# Designing a minibinder against a ribosome-associated protein

The starting design is a 74-residue minibinder of three helices, modelled against a ribosome-associated protein from Desulfovibrionaceae.

Target: MNEYDENEYTERKSKSQLKREMLELQALGEALCALSTEIIKRLPIPEDIRAAALESKSVTKHEARRRHMQYMGRLVRESKQLDELREVMKRLEDKHSGESQQFKRIEKWRDRLVAGEMDLIEEILAEYPDADRQRLRQLARNAASEIKKNKPPKSSRELFRTLRKITQQ

Starting design: MTEEEIEEEIMKEAKEIEKLLEENFPEEEKKNLKRPIKVLMREYEYGEEGELTAEELLNFLREFKKLIEEVISS

Modelled complex:
């Protein structure tokens, strides 16, 4: 039976559940601080939370940053906006639209180019004549090399961004 | 640290966090705890150049791992 009070109009949570919600709220606060200033300025979040996230960009000393994250965590917890913050994060997750047809097309193009399907470049140019053939070829080869050498995928990311830019025009 | 070394640490830390969440949290809560990571990883991978740096992402992952470990040990 719930032991919090004689009034059960509010939802009751175990101590373990509360601890895990506080973990999530702290993670949300720290993620907000890590986002770019441009994104933070546009988010539908309380102004004190926005101001703390923007201020975090100038907090560089380790101890001051730790205190700032504790402050941010308190603001997020006291807002009582867990569901709203979850929706904010869901919208940010969908910003790059891992499920959109355009995103999937671009992602498939990148994967095929990295796998060596260089004839695809001519198909892309047929649809987007202003695209840079030589740059696409170079990025695809560099990305394939990065995968073979187990290096971070810098060229693969740049290839994706290049393809996205081409298709958005 | 070089950007390449930071990115290698990012991959390592993300994998360790995934393991901690898999081993210690129920399914619905894992989804909610993973979402901030997924958002930042996607912003790093697919966002405009310079919007989220490798150092910022690594710092988030390290701080989040510390929080997870504190919750698990308490």
């Amino acid at each position: 039976m719930n032991e919090y009070d004689e009034n059960e109009y509010t939802e009751r949570k175990s101590k373990s559940q509360l601890k895990r919600e506080m973990l999530e709220l702290q993670a949300l606060g720290e993620a907000l601080c890590a986002l770019s200033t441009e994104i933070i300025k546009r988010l539908p979040i309380p102004e004190d939370i926005r101001a703390a996230a923007l201020e975090s960009k100038s907090v560089t000393k380790h101890e001051a940053r730790r205190r700032h994250m504790q402050y941010m965590g308190r603001l997020v917890r006291e807002s009582k906006q867990l569901d709203e913050l979850r929706e904010v994060m869901k919208r940010l997750e969908d910003k790059h639209s891992g499920e959109s047809q355009q995103f999937k097309r671009i992602e498939k193009w990148r994967d095929r180019l990295v796998a060596g399907e260089m004839d695809l470049i001519e198909e892309i140019l047929a649809e987007y004549p202003d695209a840079d053939r030589q740059r696409l070829r170079q990025l695809a080869r560099n990305a394939a090399s990065e995968i073979k050498k187990n290096k971070p995928p810098k060229s693969s990311r740049e290839l994706f961004r290049t393809l996205r830019k081409i298709t958005q025009q | 640290m070089t950007e390449e070394e930071i990115e290698e640490e990012i991959m390592k830390e993300a994998k360790e966090i995934e393991k901690l969440l898999e081993e210690n949290f129920p399914e619905e809560e894992k989804k909610n705890l993973k979402r901030p990571i997924k958002v930042l990883m996607r912003e790093y991978e697919y966002g405009e150049e310079g919007e989220l740096t490798a150092e910022e992402l690594l710092n988030f992952l390290r701080e989040f791992k510390k929080l997870i470990e504190e919750v698990i040990s308490s």

The binder's second helix runs through the middle of the interface. Its Val39 and Leu40 rest on largely nonpolar parts of the target, while Glu43, Glu45 and Tyr46 reach toward the target's Lys95, Arg110 and Phe103, respectively. The third helix lies along the target helix bearing Leu23, Ala27 and Ala31, and the first touches the target near Pro152.

All structures and binding effects here are model predictions, and experiments might show something different. Each design below makes one or two substitutions in the current lead, the best binder so far.

## Design 1: Arg42→Asn and Gly50→Glu

Binder Arg42, in the second helix, only grazes the target's Glu93, His96, Gly98 and Phe103. Gly50, in the following loop, has no lasting contact. Together, the substitutions improve predicted affinity, and this design becomes the current lead.

Asn42 packs against target His96, Glu50 brushes target Arg161, and binder Arg35 gains packing against Glu93. A shorter side chain may sit more comfortably beside the histidine, and an acid suits a neighbouring arginine, but neither substitution can be credited alone.

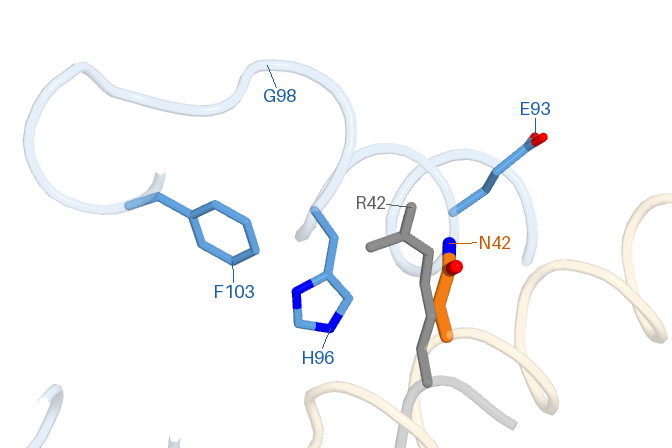
Arg42→Asn beside target Glu93, His96, Gly98 and Phe103, with the old side chain gray, the new one orange and target residues blue. Here and below, any dashes link polar atoms that lie close in one sampled model; a bond that most other predictions lack is treated as absent in the text.

## Design 2: Val71→Phe

Val71, late in the third helix, packs against target Lys19 and Leu23. The prediction for phenylalanine is essentially unchanged binding, so the lead stays.

The ring keeps Lys19 and trades Leu23 for Arg20, which binder Pro26 now also touches. This edge of the interface seems to have room for bulk without rewarding it.

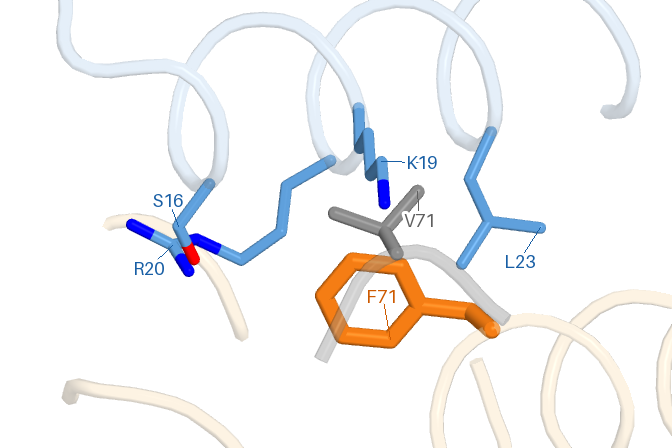
Val71→Phe near target Ser16, Lys19, Arg20 and Leu23.

## Design 3: Glu45→Pro and Tyr46→Ile

At the end of the second helix, Glu45 forms a salt bridge with target Arg110 and packs against Arg157. Tyr46 rests on target His96, Phe103 and Phe160, with a backbone hydrogen bond to Arg164. Given these substitutions, the binder will likely bind far worse, and they are discarded.

Neither new residue holds a contact. The binder shifts, and its Glu7, Glu43 and Tyr44 lose interactions too. Proline removes the charge and a backbone hydrogen-bond donor, while isoleucine lacks the ring that suits an aromatic patch. Either could account for the loss.

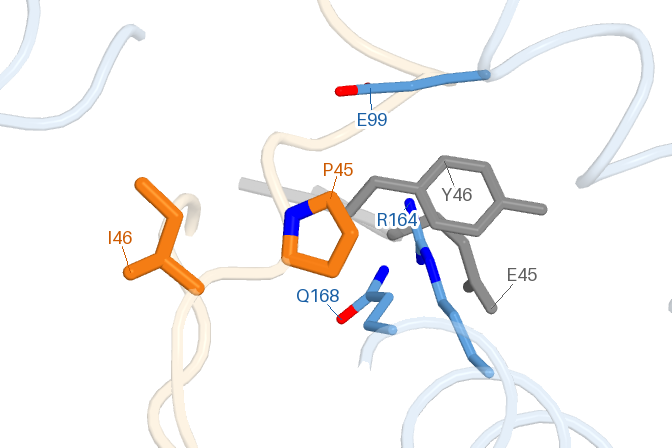
Tyr46→Ile and Glu45→Pro in superimposed models, with target Glu99, Arg164 and Gln168.

## Design 4: Tyr44→Leu and Glu49→Pro

Tyr44, in the second helix, packs against and hydrogen-bonds to target Arg157, and its backbone bonds to Arg161. Loop residue Glu49 touches target Ser36 and Glu38. The change is predicted to be neutral for binding and is not kept.

Leu44 retains the packing on Arg157 without the hydrogen bonds, and Pro49 meets Arg161. Nonpolar contact with the arginine's stem may be enough at position 44, although gains and losses could be cancelling.

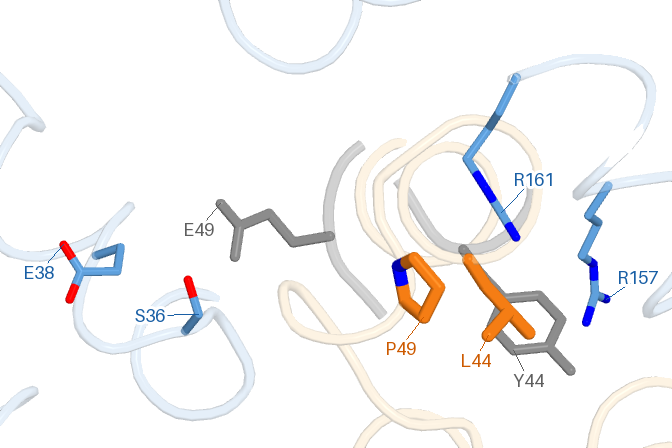
Tyr44→Leu and Glu49→Pro with target Ser36, Glu38, Arg157 and Arg161.

## Design 5: Tyr46→His and Val71→Leu

Tyr46 occupies the target patch of His96, Phe103 and Phe160, while Val71 touches Lys19 and Leu23. This variant is predicted to bind far less strongly than the current lead and is dropped.

The model finds no reliable placement for it. Since position 71 accepts phenylalanine, suspicion falls on His46, whose smaller, more polar ring may cover the patch poorly. The pairing leaves this unproven.

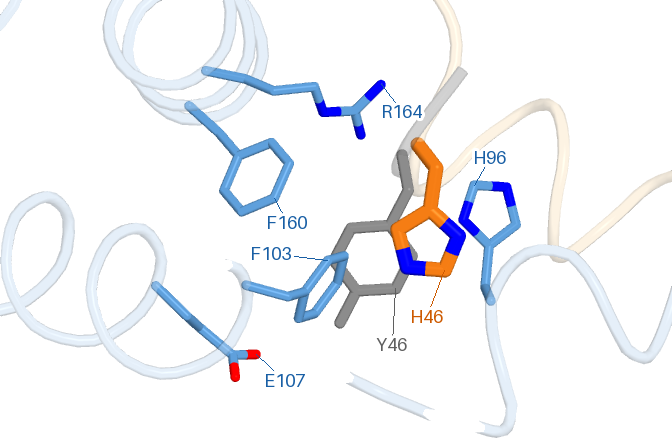
Tyr46→His superimposed on the lead's pose, with target His96, Phe103, Glu107, Phe160 and Arg164.

## Design 6: Thr53→Asp

Thr53, in the loop before the third helix, makes no lasting target contact. Aspartate leaves predicted affinity about as it is, and the lead stands.

Asp53 also stays clear of the target. A few contacts appear elsewhere, including a salt bridge from binder Glu56 to target Lys57, without evident benefit.

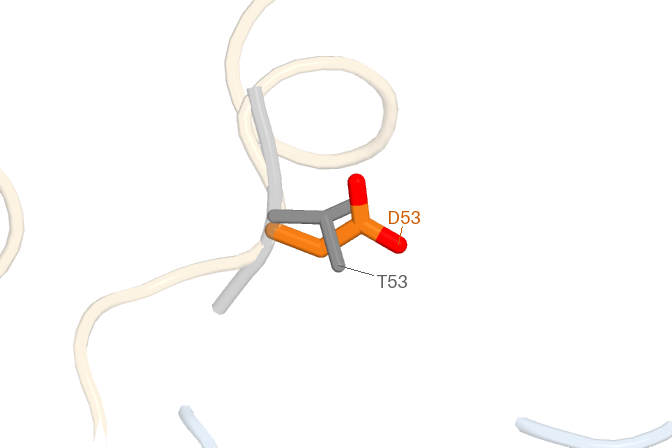
Thr53→Asp in superimposed models, with no target residue close enough to draw.

## Design 7: Glu4→Asp and Glu43→Lys

Glu4, in the first helix, packs against target Lys151 and Pro152. Glu43, in the second, forms a salt bridge with Lys95 and a hydrogen bond with His96. The computed verdict is greatly reduced binding, so neither substitution is kept.

Asp4 only skims Pro152. Lys43 loses both polar partners and lies against target Ala34 and Leu35, while the contacts of binder Val39, Leu40 and Phe60 rearrange. Placing a positive charge near Lys95 is the likelier cause, though it is not tested alone.

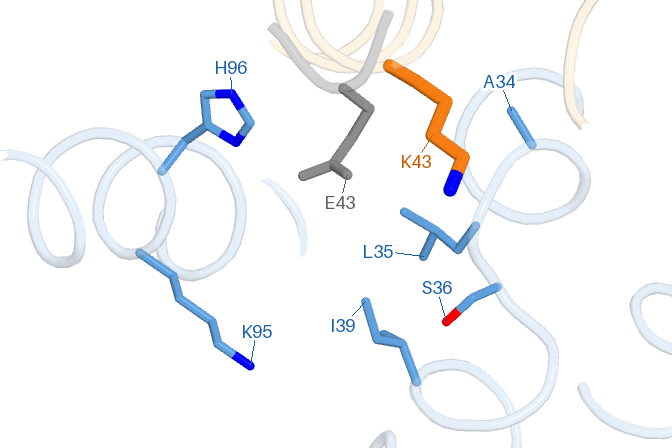
Glu43→Lys among target Ala34, Leu35, Ser36, Ile39, Lys95 and His96.

## Design 8: Glu8→Leu

In the current lead, Glu8 of the first helix has no persistent target contact. With leucine here, the binder will likely bind no differently, and the lead is retained.

Leu8 finds no partner either. A hydrophobic side chain presumably offers little unless it has a surface to cover.

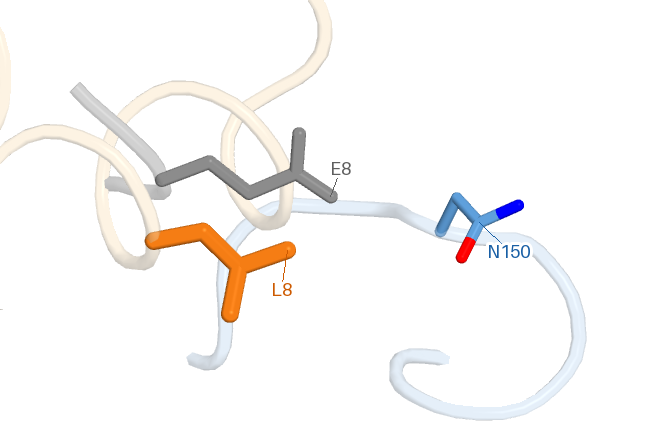
Glu8→Leu near target Asn150.

## Design 9: Glu51→Ala

Loop residue Glu51 packs against target Ser36 and hydrogen-bonds to the side chain and backbone of Thr37. The change is neutral for predicted binding and is set aside.

Ala51 keeps only a faint touch on Ser36. The lost hydrogen bonds appear dispensable, perhaps because water can replace them.

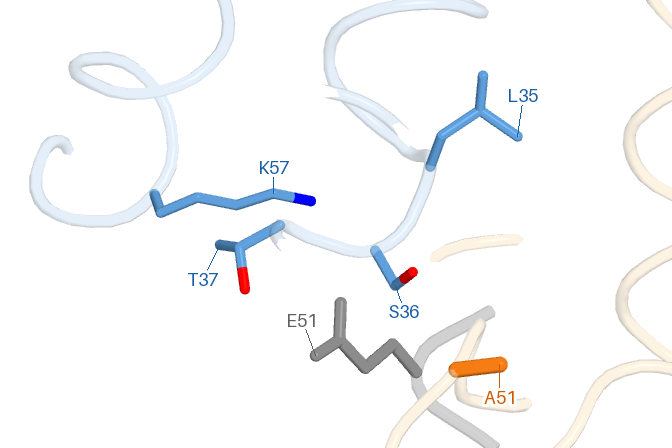
Glu51→Ala with target Leu35, Ser36, Thr37 and Lys57.

## Design 10: Glu7→Asp and Asn32→Gln

Glu7, in the first helix, touches target Pro152 and forms a salt bridge with Arg157. Asn32, in the second, packs against Glu24 and Arg86. The variant is expected to bind about as strongly as the current lead, which stays.

Asp7 preserves both interactions, and Gln32 keeps Glu24 but loses Arg86. Small changes in length seem acceptable when the chemistry is conserved.

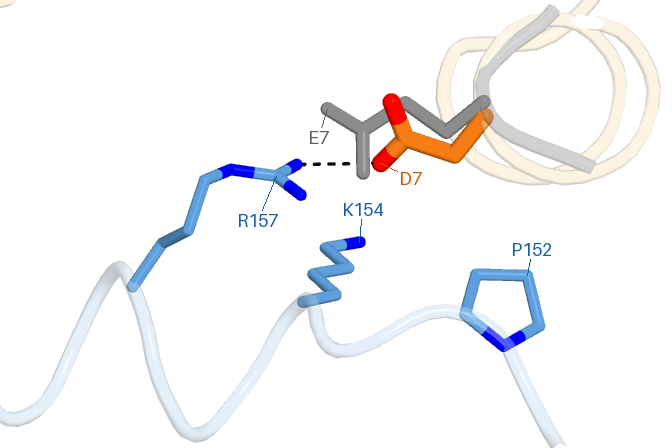
Glu7→Asp in superimposed models, with target Pro152, Lys154 and Arg157.

## Design 11: Phe25→Tyr

Phe25, in the loop after the first helix, packs against target Arg20 and Leu23. Tyrosine leaves modelled affinity much the same and is not adopted.

Tyr25 holds Arg20 but no longer Leu23. The added hydroxyl seems tolerable, though it finds no hydrogen bond to the target.

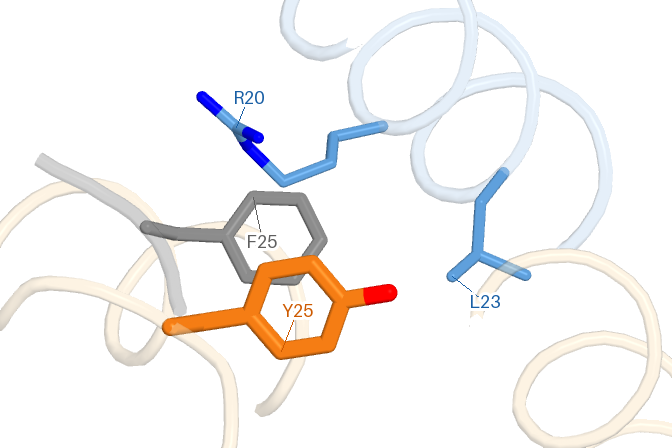
Phe25→Tyr beside target Arg20 and Leu23.

## Design 12: Asn32→Val and Glu51→Trp

Asn32 touches target Glu24 and Arg86, while Glu51 engages Ser36 and Thr37. The prediction is reduced binding, and the pair is rejected.

Val32 keeps only Glu24, and Trp51 only Ser36. Similar contact losses are harmless in Designs 9 and 10, so the new side chains are more plausible causes. Branched valine suits helices poorly, and tryptophan may be too bulky beside the target loop.

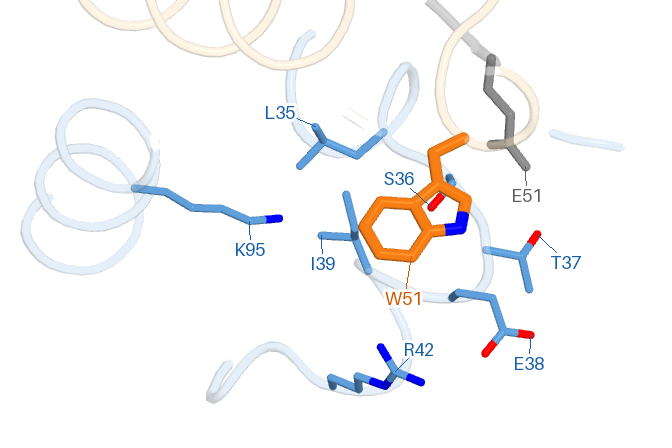
Glu51→Trp with nearby target residues, including Ser36, Thr37, Glu38 and Ile39.

## Design 13: Leu40→Gln

Leu40, midway along the second helix, packs against target Ala31, Ala34 and Leu35. Given glutamine, the binder will likely bind far worse, so leucine stays.

No dependable pose emerges. Glutamine is close to leucine in size, which points to polarity as the problem: burying an amide against these nonpolar side chains would strip its water without supplying hydrogen-bond partners.

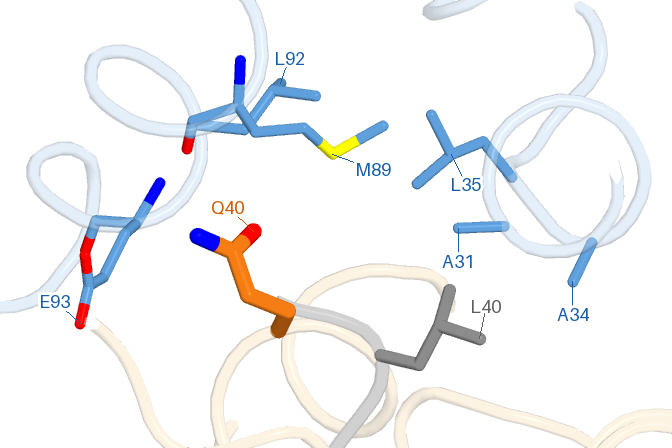
Leu40→Gln superimposed on the lead's pose, with target Ala31, Ala34, Leu35, Met89, Leu92 and Glu93.

## Design 14: Glu22→Lys

Glu22, in the first helix, has no lasting contact with the target. The change helps predicted binding, and this design becomes the current lead, carrying Asn42 and Glu50 with it.

Lys22 does not engage the target either, so contacts do not explain the gain. It might ease charge repulsion within this glutamate-rich binder.

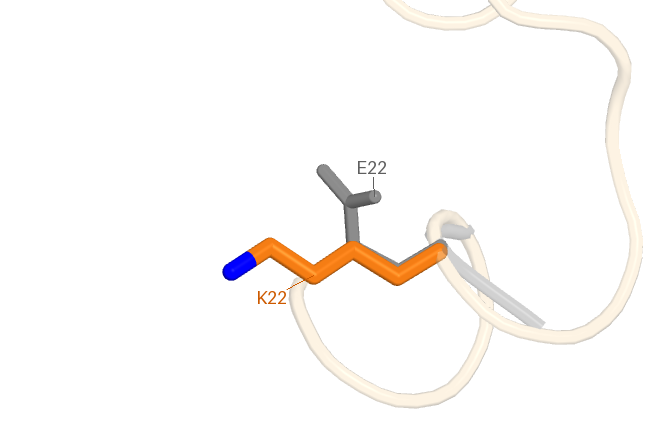
Glu22→Lys in superimposed models, with no target residue within drawing range.

## Design 15: Phe25→Tyr and Tyr44→Glu

Phe25 rests on target Arg20 and Leu23, and Tyr44 on Arg157. The variant is predicted to bind far less strongly than the current lead and goes no further.

It cannot be placed with confidence. Tyr25 alone is neutral in the previous lead, which implicates Glu44. An acid looks attractive beside arginine, but the tolerance of leucine in Design 4 suggests that this position needs nonpolar bulk.

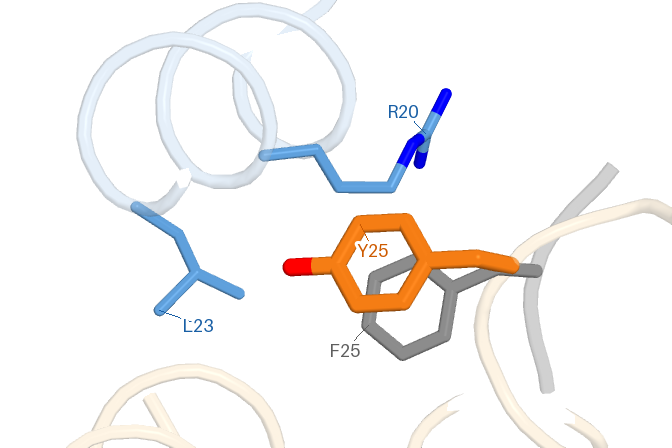
Phe25→Tyr superimposed on the lead's pose, with target Arg20 and Leu23.

## Design 16: Glu8→Leu and Lys38→Arg

Glu8 has no regular partner, while Lys38, in the second helix, packs against target Glu93 and forms a salt bridge with it. The substitutions leave predicted affinity about level and are not retained.

Leu8 remains free, and Arg38 reproduces the lysine's interactions. Either positive side chain appears to serve.

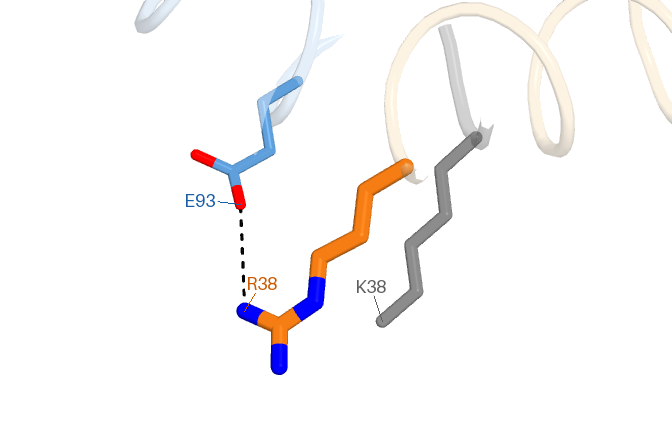
Lys38→Arg beside target Glu93.

## Design 17: Glu56→Pro

Glu56, early in the third helix, holds no steady target contact in the current lead. The computed result is sharply reduced binding, and the substitution is discarded.

Pro56 makes no contact either, but binder Glu49 and Glu51 lose interactions with target Ser36 and Thr37, and Arg35 loses packing on Glu93. Proline probably distorts the helix and the loop leading into it.

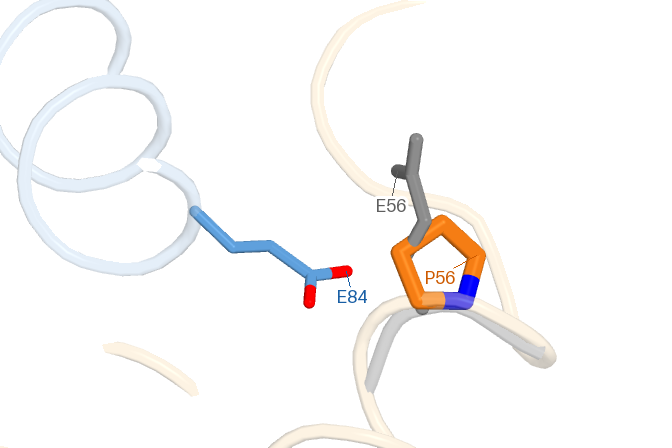
Glu56→Pro in superimposed models, with target Glu84.

## Design 18: Glu8→Leu

Glu8, still without a stable contact, is now replaced alone in the lead containing Lys22. With this substitution the binder is expected to bind much as before, and the lead is unchanged.

Leu8 now packs against target Pro152, while binder Glu50 loses its salt bridge to Arg161. These differences may offset each other, or both may be minor.

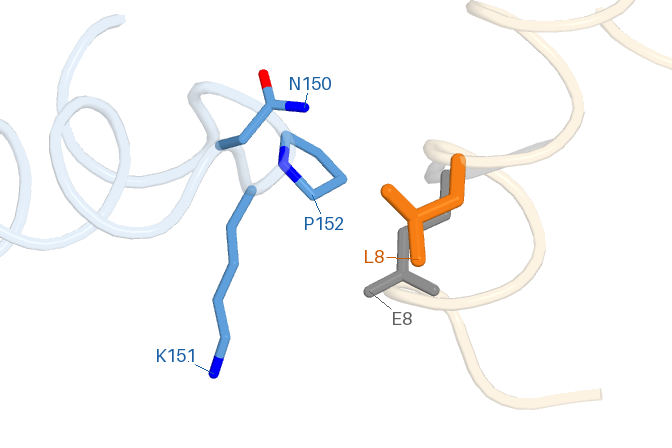
Glu8→Leu near target Asn150, Lys151 and Pro152.

## The resulting binder

The best overall is Design 14, which carries Glu22→Lys, Arg42→Asn and Gly50→Glu. It is predicted to bind better than the starting design, with a confidently modelled interface in which binder Glu50 forms a salt bridge to target Arg161.

Final sequence: MTEEEIEEEIMKEAKEIEKLLKENFPEEEKKNLKRPIKVLMNEYEYGEEEELTAEELLNFLREFKKLIEEVISS

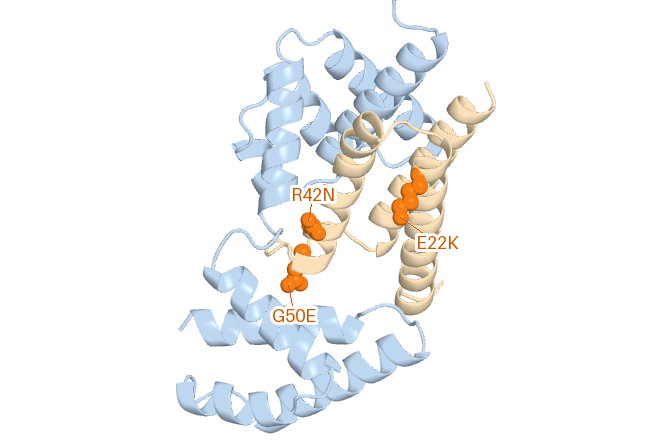
The whole final complex, with the target pale blue, the binder pale orange and side chains that differ from the start shown as orange spheres.

## What this target wants from a binder

The predictions favor an interface carried by the binder's second helix. The clearest requirement is a hydrophobic residue at position 40 against target Ala31, Ala34 and Leu35. Paired substitutions suggest keeping tyrosine at 46 for Phe103 and Phe160, nonpolar bulk at 44 for Arg157, and acids at 43 and 45 for Lys95 and Arg110. Binder Val39, Phe60, Phe64 and Leu67 add nonpolar packing, though their importance is untested.

The models also favor Asn42 together with Glu50, and Lys22 away from the interface. Binder positions 8, 25, 53 and 71 accept the alternatives tried alone without gain, and either lysine or arginine suits position 38.

The predictions argue against a polar residue at 40 and proline at 56. With less certainty, they disfavor lysine at 43, glutamate at 44, proline at 45, smaller residues at 46, and the combination of Val32 with Trp51.